The binder covers a patch of shikimate kinase from Gammaproteobacteria formed mainly by two helices, together with the loops and strands that follow them. The surface mixes hydrophobic side chains with small polar ones and exposed backbone. All structures and outcomes here are model predictions, so experiments could show different effects on binding.

Target sequence: MSIFLVGMMGSGKSSVGIKLSEILQKEFVDLDNKVERDFGRKVADIFYEFGEEKFRHLESVALEELCNCPNLIVATGGGILQREQNVSLLIHKKVYFLDGDPEKLYQRASKRKFNRPKMKDLSLKGFIELYNERRNLYSSVANVTINTDELRPIEIAKKIKQHESD

Starting sequence of the 70-residue minibinder: DDLDAEERERLFREVLRAFRAGEIKNAQEFGKALKIALYDWRKRKGLKPDGFTAEEWALIRNGQALVENQ

This is the structural model for those sequences.
Amino acid sequence: MSIFLVGMMGSGKSSVGIKLSEILQKEFVDLDNKVERDFGRKVADIFYEFGEEKFRHLESVALEELCNCPNLIVATGGGILQREQNVSLLIHKKVYFLDGDPEKLYQRASKRKFNRPKMKDLSLKGFIELYNERRNLYSSVANVTINTDELRPIEIAKKIKQHESD
Amino acid sequence: DDLDAEERERLFREVLRAFRAGEIKNAQEFGKALKIALYDWRKRKGLKPDGFTAEEWALIRNGQALVENQ
Repeated sequence: MSIFLVGMMGSGKSSVGIKLSEILQKEFVDLDNKVERDFGRKVADIFYEFGEEKFRHLESVALEELCNCPNLIVATGGGILQREQNVSLLIHKKVYFLDGDPEKLYQRASKRKFNRPKMKDLSLKGFIELYNERRNLYSSVANVTINTDELRPIEIAKKIKQHESD
Repeated sequence: DDLDAEERERLFREVLRAFRAGEIKNAQEFGKALKIALYDWRKRKGLKPDGFTAEEWALIRNGQALVENQ
């Protein structure tokens, strides 16, 4: 069974996903990287040259392909649930919501602003508004929510392993 | 309205029956099953499927608490 990680930018989805893939001996896939490989362009360039709607289409295509694969750990993008069709795909999958204090999430996400088009020029206040818009959506598809505030990626991955063993 | 409340109660009872039958194993799986049921029901009603109301979130929380006390 494949596992999908959702959450805001800065929640550590890729770092946790890599550790979890090692622990569970499953293949790790970063969805944004898959879109880049499939389309041949960086996410930032897709946004700039073709717009967000094009990226969301490519994201949905890539997600649907991965939903048909077994034994993956998939780190999704922060905006993965903006399209309702992606909600309909993930509601039936094993989903972990990596949640946390939005100020801490913002601090972590800000270290990589230039690689994340949605983070460019985004203030803490704007980030919190985006978090509040998205939190219930992440919750609506999640099997389990994990608070990441005081945990390193390996500790979060071990918590996920414990839930999977239950 | 009263009809919608009755329909949501039926969904809850169906998920609860599945839990008691051993098809749902714990509070997290109960909550997920109820989210799926509510999502599908809202879609049939023409509502935003993932736009759970406060009453629907309460139903999920109360169901998880019930199962946790089993």

Each candidate is made from the parent sequence, the best design up to that point, and compared with it.

## Candidate 1

The substitution is K to L at position 35, in the binder's second helix. K35 hydrogen-bonds to the target backbone at S139 and A142 and rests against S140.

The candidate underperforms by a wide margin in silico and is dropped. No reliable binding pose emerges, probably because leucine cannot replace the amine that donates hydrogen bonds to backbone carbonyls.

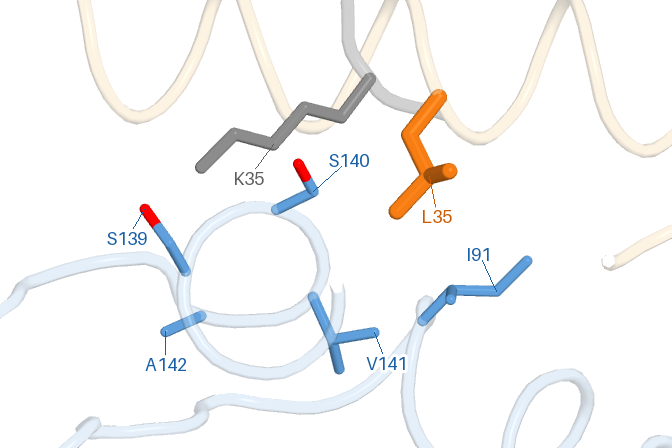
K to L at position 35 near target S139, S140 and A142, with the old side chain gray, the new one orange and target residues blue. Here and below, any dashes link polar atoms that lie close in one sampled model; the text counts only contacts that most of the models share.

## Candidate 2

Next is D to G at position 50, in the loop after the second helix. D50 lies against target V87 and L137.

This candidate outperforms the parent sequence in silico and replaces it. G50 only grazes target E84, L137 and S140, but the binder's W57 and the backbone of its F52 gain hydrogen bonds to target N136. Removing a charge from hydrophobic surroundings may help, as may letting the loop settle differently.

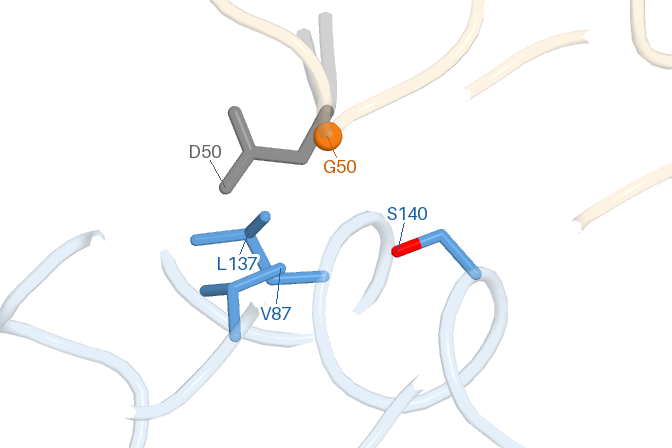
D to G at position 50, with target V87, L137 and S140.

## Candidate 3

The loop receives F to Y at position 52. F52 sits against target S140, and its backbone hydrogen-bonds to N136.

In silico, the candidate underperforms, so F52 stays. Tyrosine keeps the same contacts, which leaves the loss unexplained. Its hydroxyl may be costly to accommodate without a partner.

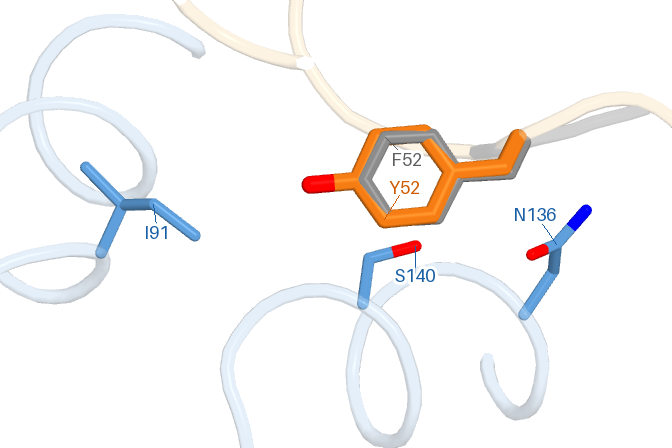
F to Y at position 52, with target I91, N136 and S140.

## Candidate 4

G to A at position 50 adds a methyl group where glycine lightly brushes target E84, L137 and S140.

The candidate performs about level with the parent sequence in silico, and G50 is kept. A50 skims target V87, L137 and S140, while binder W57 now lies against N136. The earlier gain therefore seems to come from losing aspartate, more than from glycine's special flexibility.

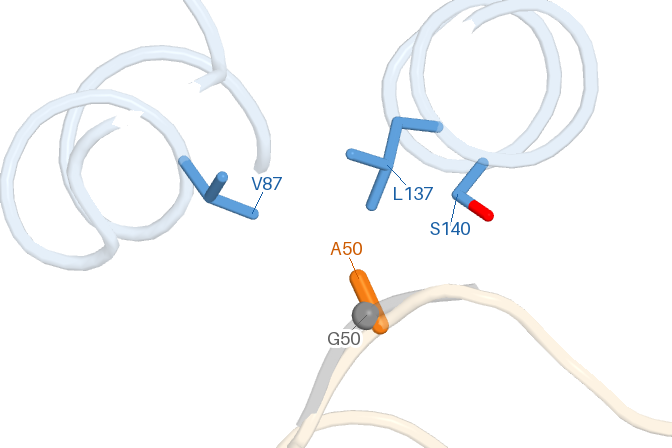
G to A at position 50, with target V87, L137 and S140.

## Candidate 5

Y to N at position 39 comes with P to R at position 49. Y39, in the second helix, lies across target V87, S88 and I91 and hydrogen-bonds to E84 and the S88 backbone. P49, in the loop, contacts E84.

The pair underperforms severely in silico and is discarded. The model finds no dependable pose. Asparagine lacks tyrosine's reach and broad ring, and arginine removes proline's restraint on the loop, so either could be responsible.

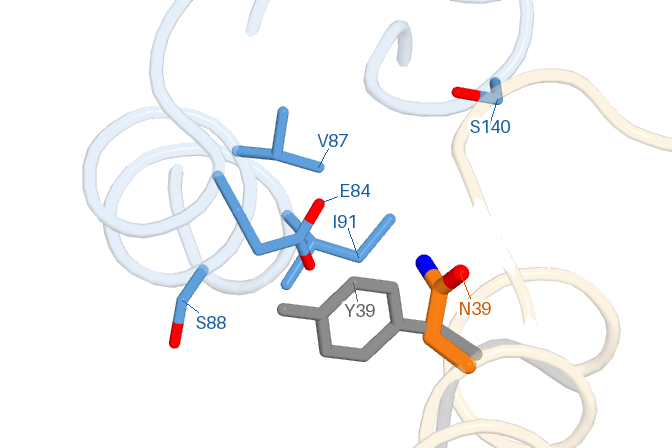
Y to N at position 39, overlaid on the parent pose, with target E84, V87, S88 and I91.

## Candidate 6

G replaces K at position 35, where the lysine hydrogen-bonds to the target backbone at S139 and A142.

The result is a large underperformance in silico, and K35 remains. The binder has no convincing pose. Glycine can weaken a helix, but the similar result with helix-friendly leucine points to the missing amine.

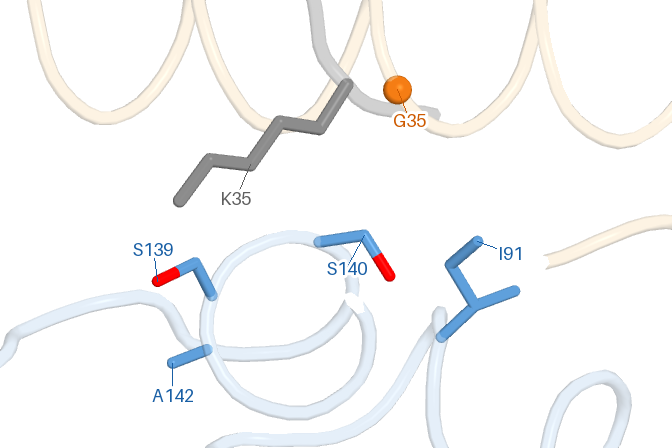
K to G at position 35, with target S139, S140 and A142.

## Candidate 7

This candidate combines K to L at position 32 with K to E at position 35. K32, also in the second helix, hydrogen-bonds to the target backbone at I91, K93 and V141, and both touches and hydrogen-bonds to N143. K35 bonds to the backbone at S139 and A142.

It underperforms heavily in silico and is set aside. No trustworthy pose remains. Both amines are gone, and glutamate would bring negative charge toward carbonyl oxygens, though the two effects cannot be separated.

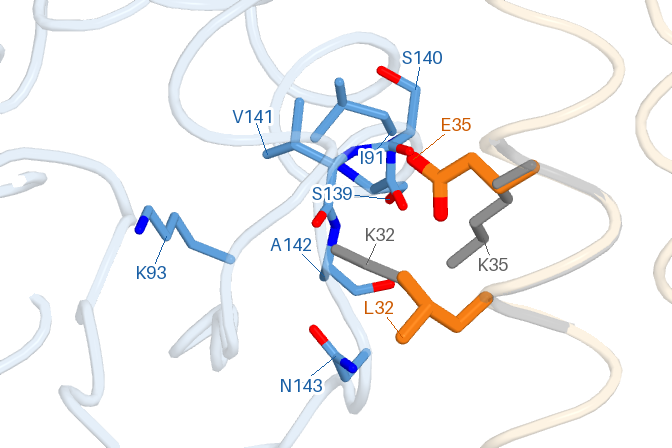
K to L at position 32 and K to E at position 35, overlaid on the parent pose, with target I91, K93, S139, V141, A142 and N143.

## Candidate 8

K to Y at position 32 is paired with F to H at position 52. K32 bonds to target N143 and the backbone of I91, K93 and V141. F52 contacts S140 and makes a backbone hydrogen bond to N136.

Against the parent sequence, which stays, the candidate underperforms greatly in silico. Its placement is uncertain. A tyrosine hydroxyl is unlikely to satisfy the cluster of acceptors around the lysine, and the more polar ring at 52 may also cost something.

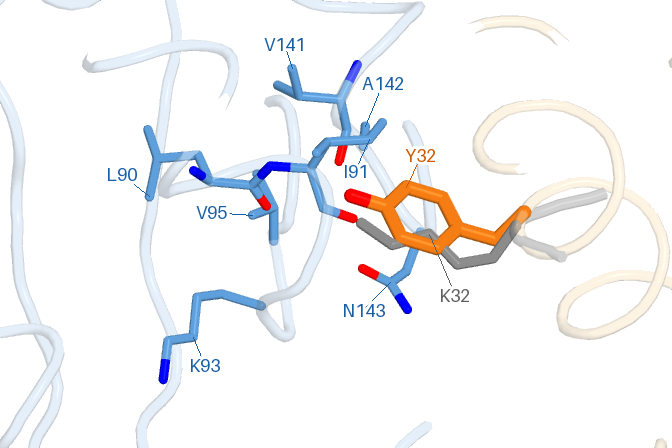
K to Y at position 32, overlaid on the parent pose, with target I91, K93, V141 and N143.

## Candidate 9

The substitutions are I to N at position 36 and F to R at position 52. I36, in the second helix, just reaches target I91 and H92, while F52 meets S140 and, through its backbone, N136.

Together they underperform sharply in silico, and neither is kept. No credible complex is predicted. Both put polar groups in place of hydrophobic ones, which could disturb the interface or the binder's own fold.

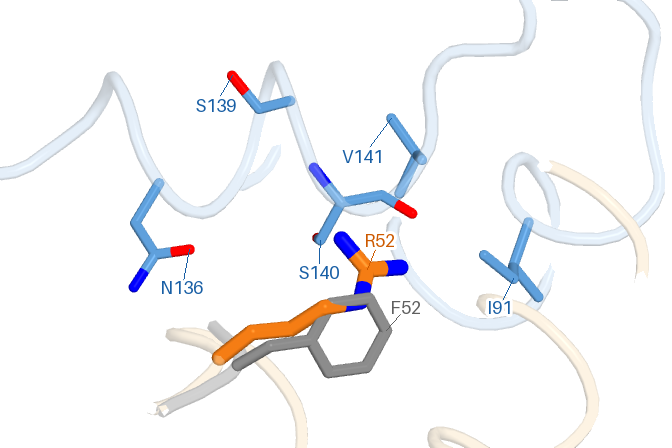
F to R at position 52, overlaid on the parent pose, with target I91, N136 and S140.

## Candidate 10

E to R at position 7 accompanies W to L at position 57. E7, in the first helix, has no consistent contact with the target. W57, in the third, covers target S139 and S140 and hydrogen-bonds to N136.

The candidate underperforms markedly in silico and is not carried forward. R7 likewise makes no steady contact, L57 touches only N136, and the backbone hydrogen bond from binder F52 to N136 disappears. Losing the indole's broad face and NH donor is the likelier cause, although it is not tested alone.

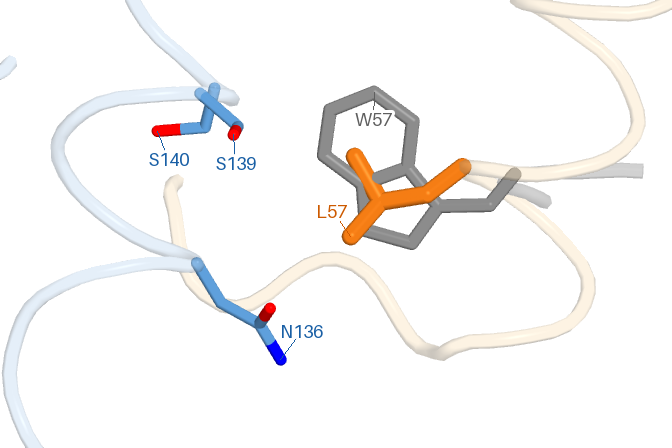
W to L at position 57, with target N136, S139 and S140.

## Candidate 11

Q to Y at position 28 is made with G to L at position 51. Q28, in the second helix, rests on target V144. G51, in the loop, makes glancing contact with N136, L137 and S140.

In silico this pair outperforms, becoming the parent sequence. Y28 spans target V144 and H163, and L51 sits against L137. Binder G50 gains a backbone hydrogen bond to S140, while F52 loses its bond to N136. Added nonpolar contact plausibly helps, but neither substitution can be credited separately.

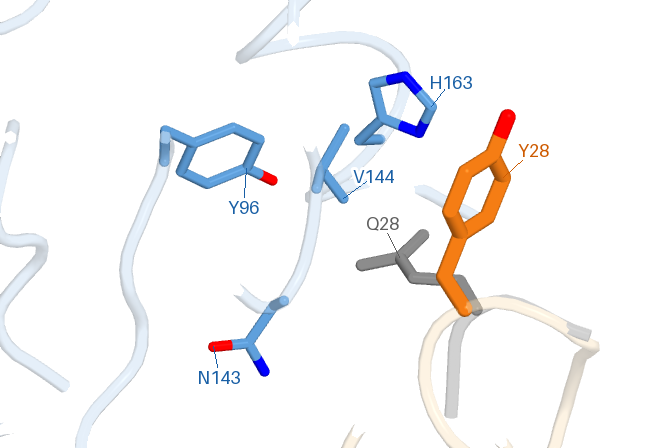
Q to Y at position 28, with target V144 and H163.

## Candidate 12

Here N to S at position 26 joins K to R at position 32. N26, in a loop, is in marginal contact with target D166. K32 holds its hydrogen bonds to N143 and the backbone of I91, K93 and V141.

The candidate badly underperforms in silico, leaving the parent sequence in place. The pose is unresolved even though the positive charge is preserved. Arginine's wide, flat end may not fit where a compact amine does, though S26 could contribute.

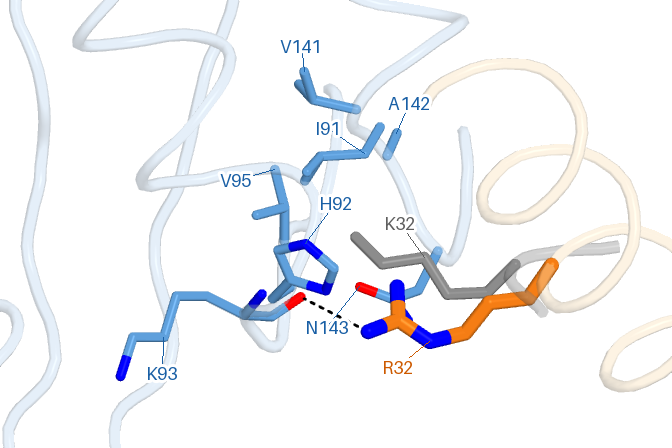
K to R at position 32, with target I91, K93, V141 and N143.

## Candidate 13

K to L at position 35 is combined with I to V at position 36. K35 bonds to the target backbone at S139 and A142 and touches S140, and I36 now rests on I91.

This combination underperforms by far in silico and is dropped. It yields no reliable pose. L35 alone had that effect in the starting design, so the lost amine is probably explanation enough.

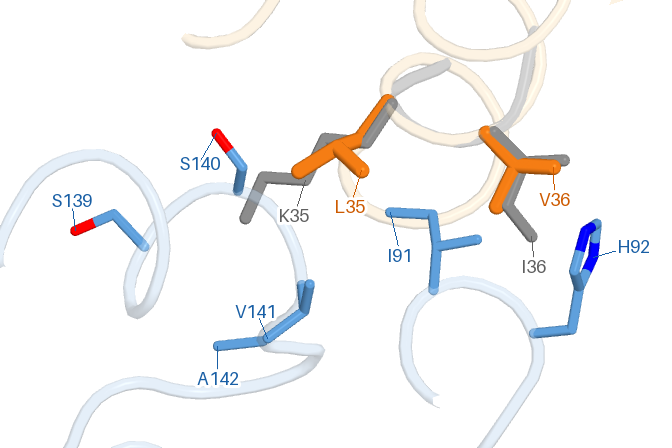
K to L at position 35 and I to V at position 36, overlaid on the parent pose, with target I91, H92, S139 and A142.

## Candidate 14

Y to H at position 28 changes the ring that lies over target V144 and H163.

The candidate neither outperforms nor underperforms appreciably in silico, and Y28 is retained. Histidine touches the same residues, suggesting that a smaller flat ring suffices and the tyrosine hydroxyl is dispensable.

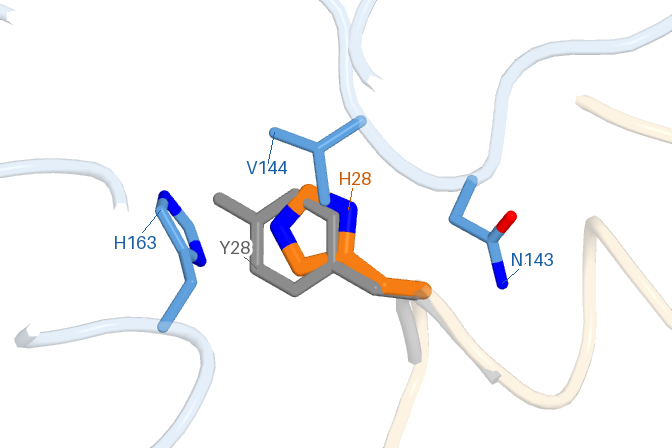
Y to H at position 28, with target V144 and H163.

## Candidate 15

K to P at position 32 comes with L to F at position 51. K32 engages target N143 and the backbone of I91, K93 and V141, and L51 contacts L137.

In silico the pair underperforms drastically, and the parent sequence stands. The model cannot place it with confidence. Proline removes the amine and probably distorts the helix, so little can be inferred about F51.

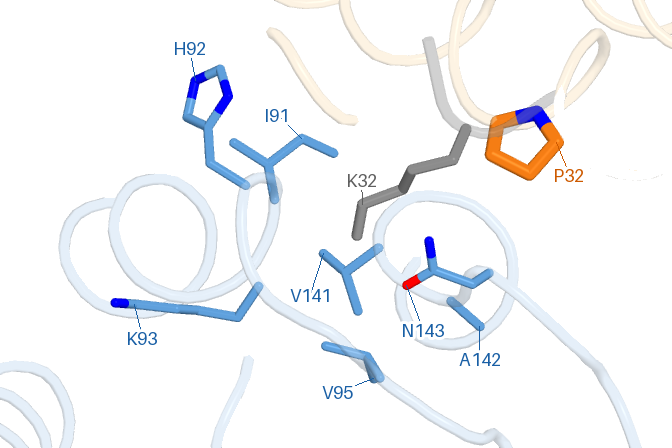
K to P at position 32, with target I91, K93, V141 and N143.

## Candidate 16

I to V at position 36 is paired with Y to D at position 39. I36 contacts target I91. Y39 covers V87, S88 and I91, with hydrogen bonds to E84 and the S88 backbone.

The candidate underperforms in silico and is not adopted. V36 only grazes target I91 and H92, and D39 keeps contact with I91 alone. Binder K48 forms a salt bridge with target E84, and P49 meets V87, but these apparently fail to offset the lost packing and hydrogen bonds.

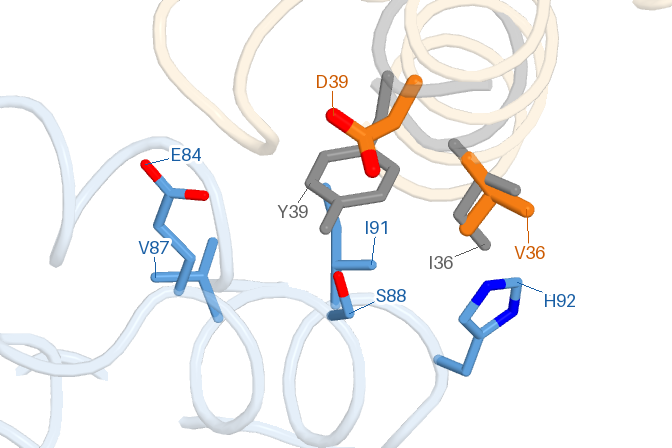
I to V at position 36 and Y to D at position 39, with target E84, V87, S88, I91 and H92.

## The resulting design

The best design is candidate 11, carrying Q to Y at position 28, D to G at position 50 and G to L at position 51. It far outperforms the starting design in silico, and its interface is predicted with confidence.

Final sequence: DDLDAEERERLFREVLRAFRAGEIKNAYEFGKALKIALYDWRKRKGLKPGLFTAEEWALIRNGQALVENQ

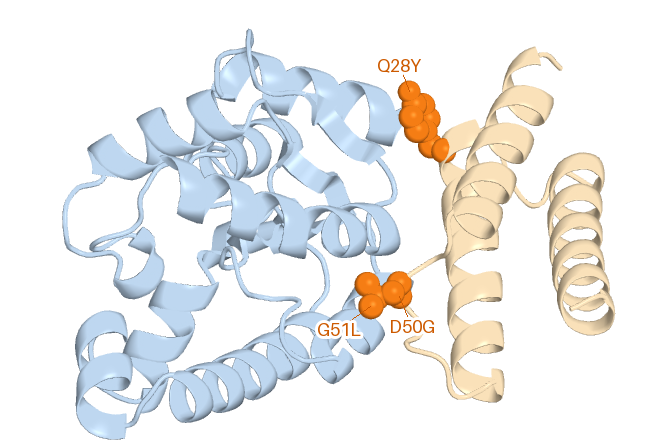
The final complex, with the target pale blue, the binder pale orange and side chains that differ from the start as orange spheres.

## What this target wants

The predictions favor lysines at binder positions 32 and 35, supplying hydrogen bonds to exposed target backbone at I91, K93, S139, V141 and A142. The evidence is direct for K35. Every replacement of K32, even arginine, loses the pose, but always alongside another substitution.

Around the lysines, the predictions favor rings and nonpolar side chains: Y39 across target V87, S88 and I91 with its hydroxyl near E84, I36 on I91, F52 on S140, and W57 over N136, S139 and S140. Position 50 does best small and uncharged, as glycine or alanine. Tyrosine or histidine at 28 covers target V144 and H163, and leucine at 51 meets L137, although these two positions improve only as a pair.

The predictions argue against replacing either lysine, placing aspartate at 50 or adding a hydroxyl at 52. On the weaker evidence of paired substitutions, they also disfavor shrinking Y39 or W57 and making positions 36 and 52 polar.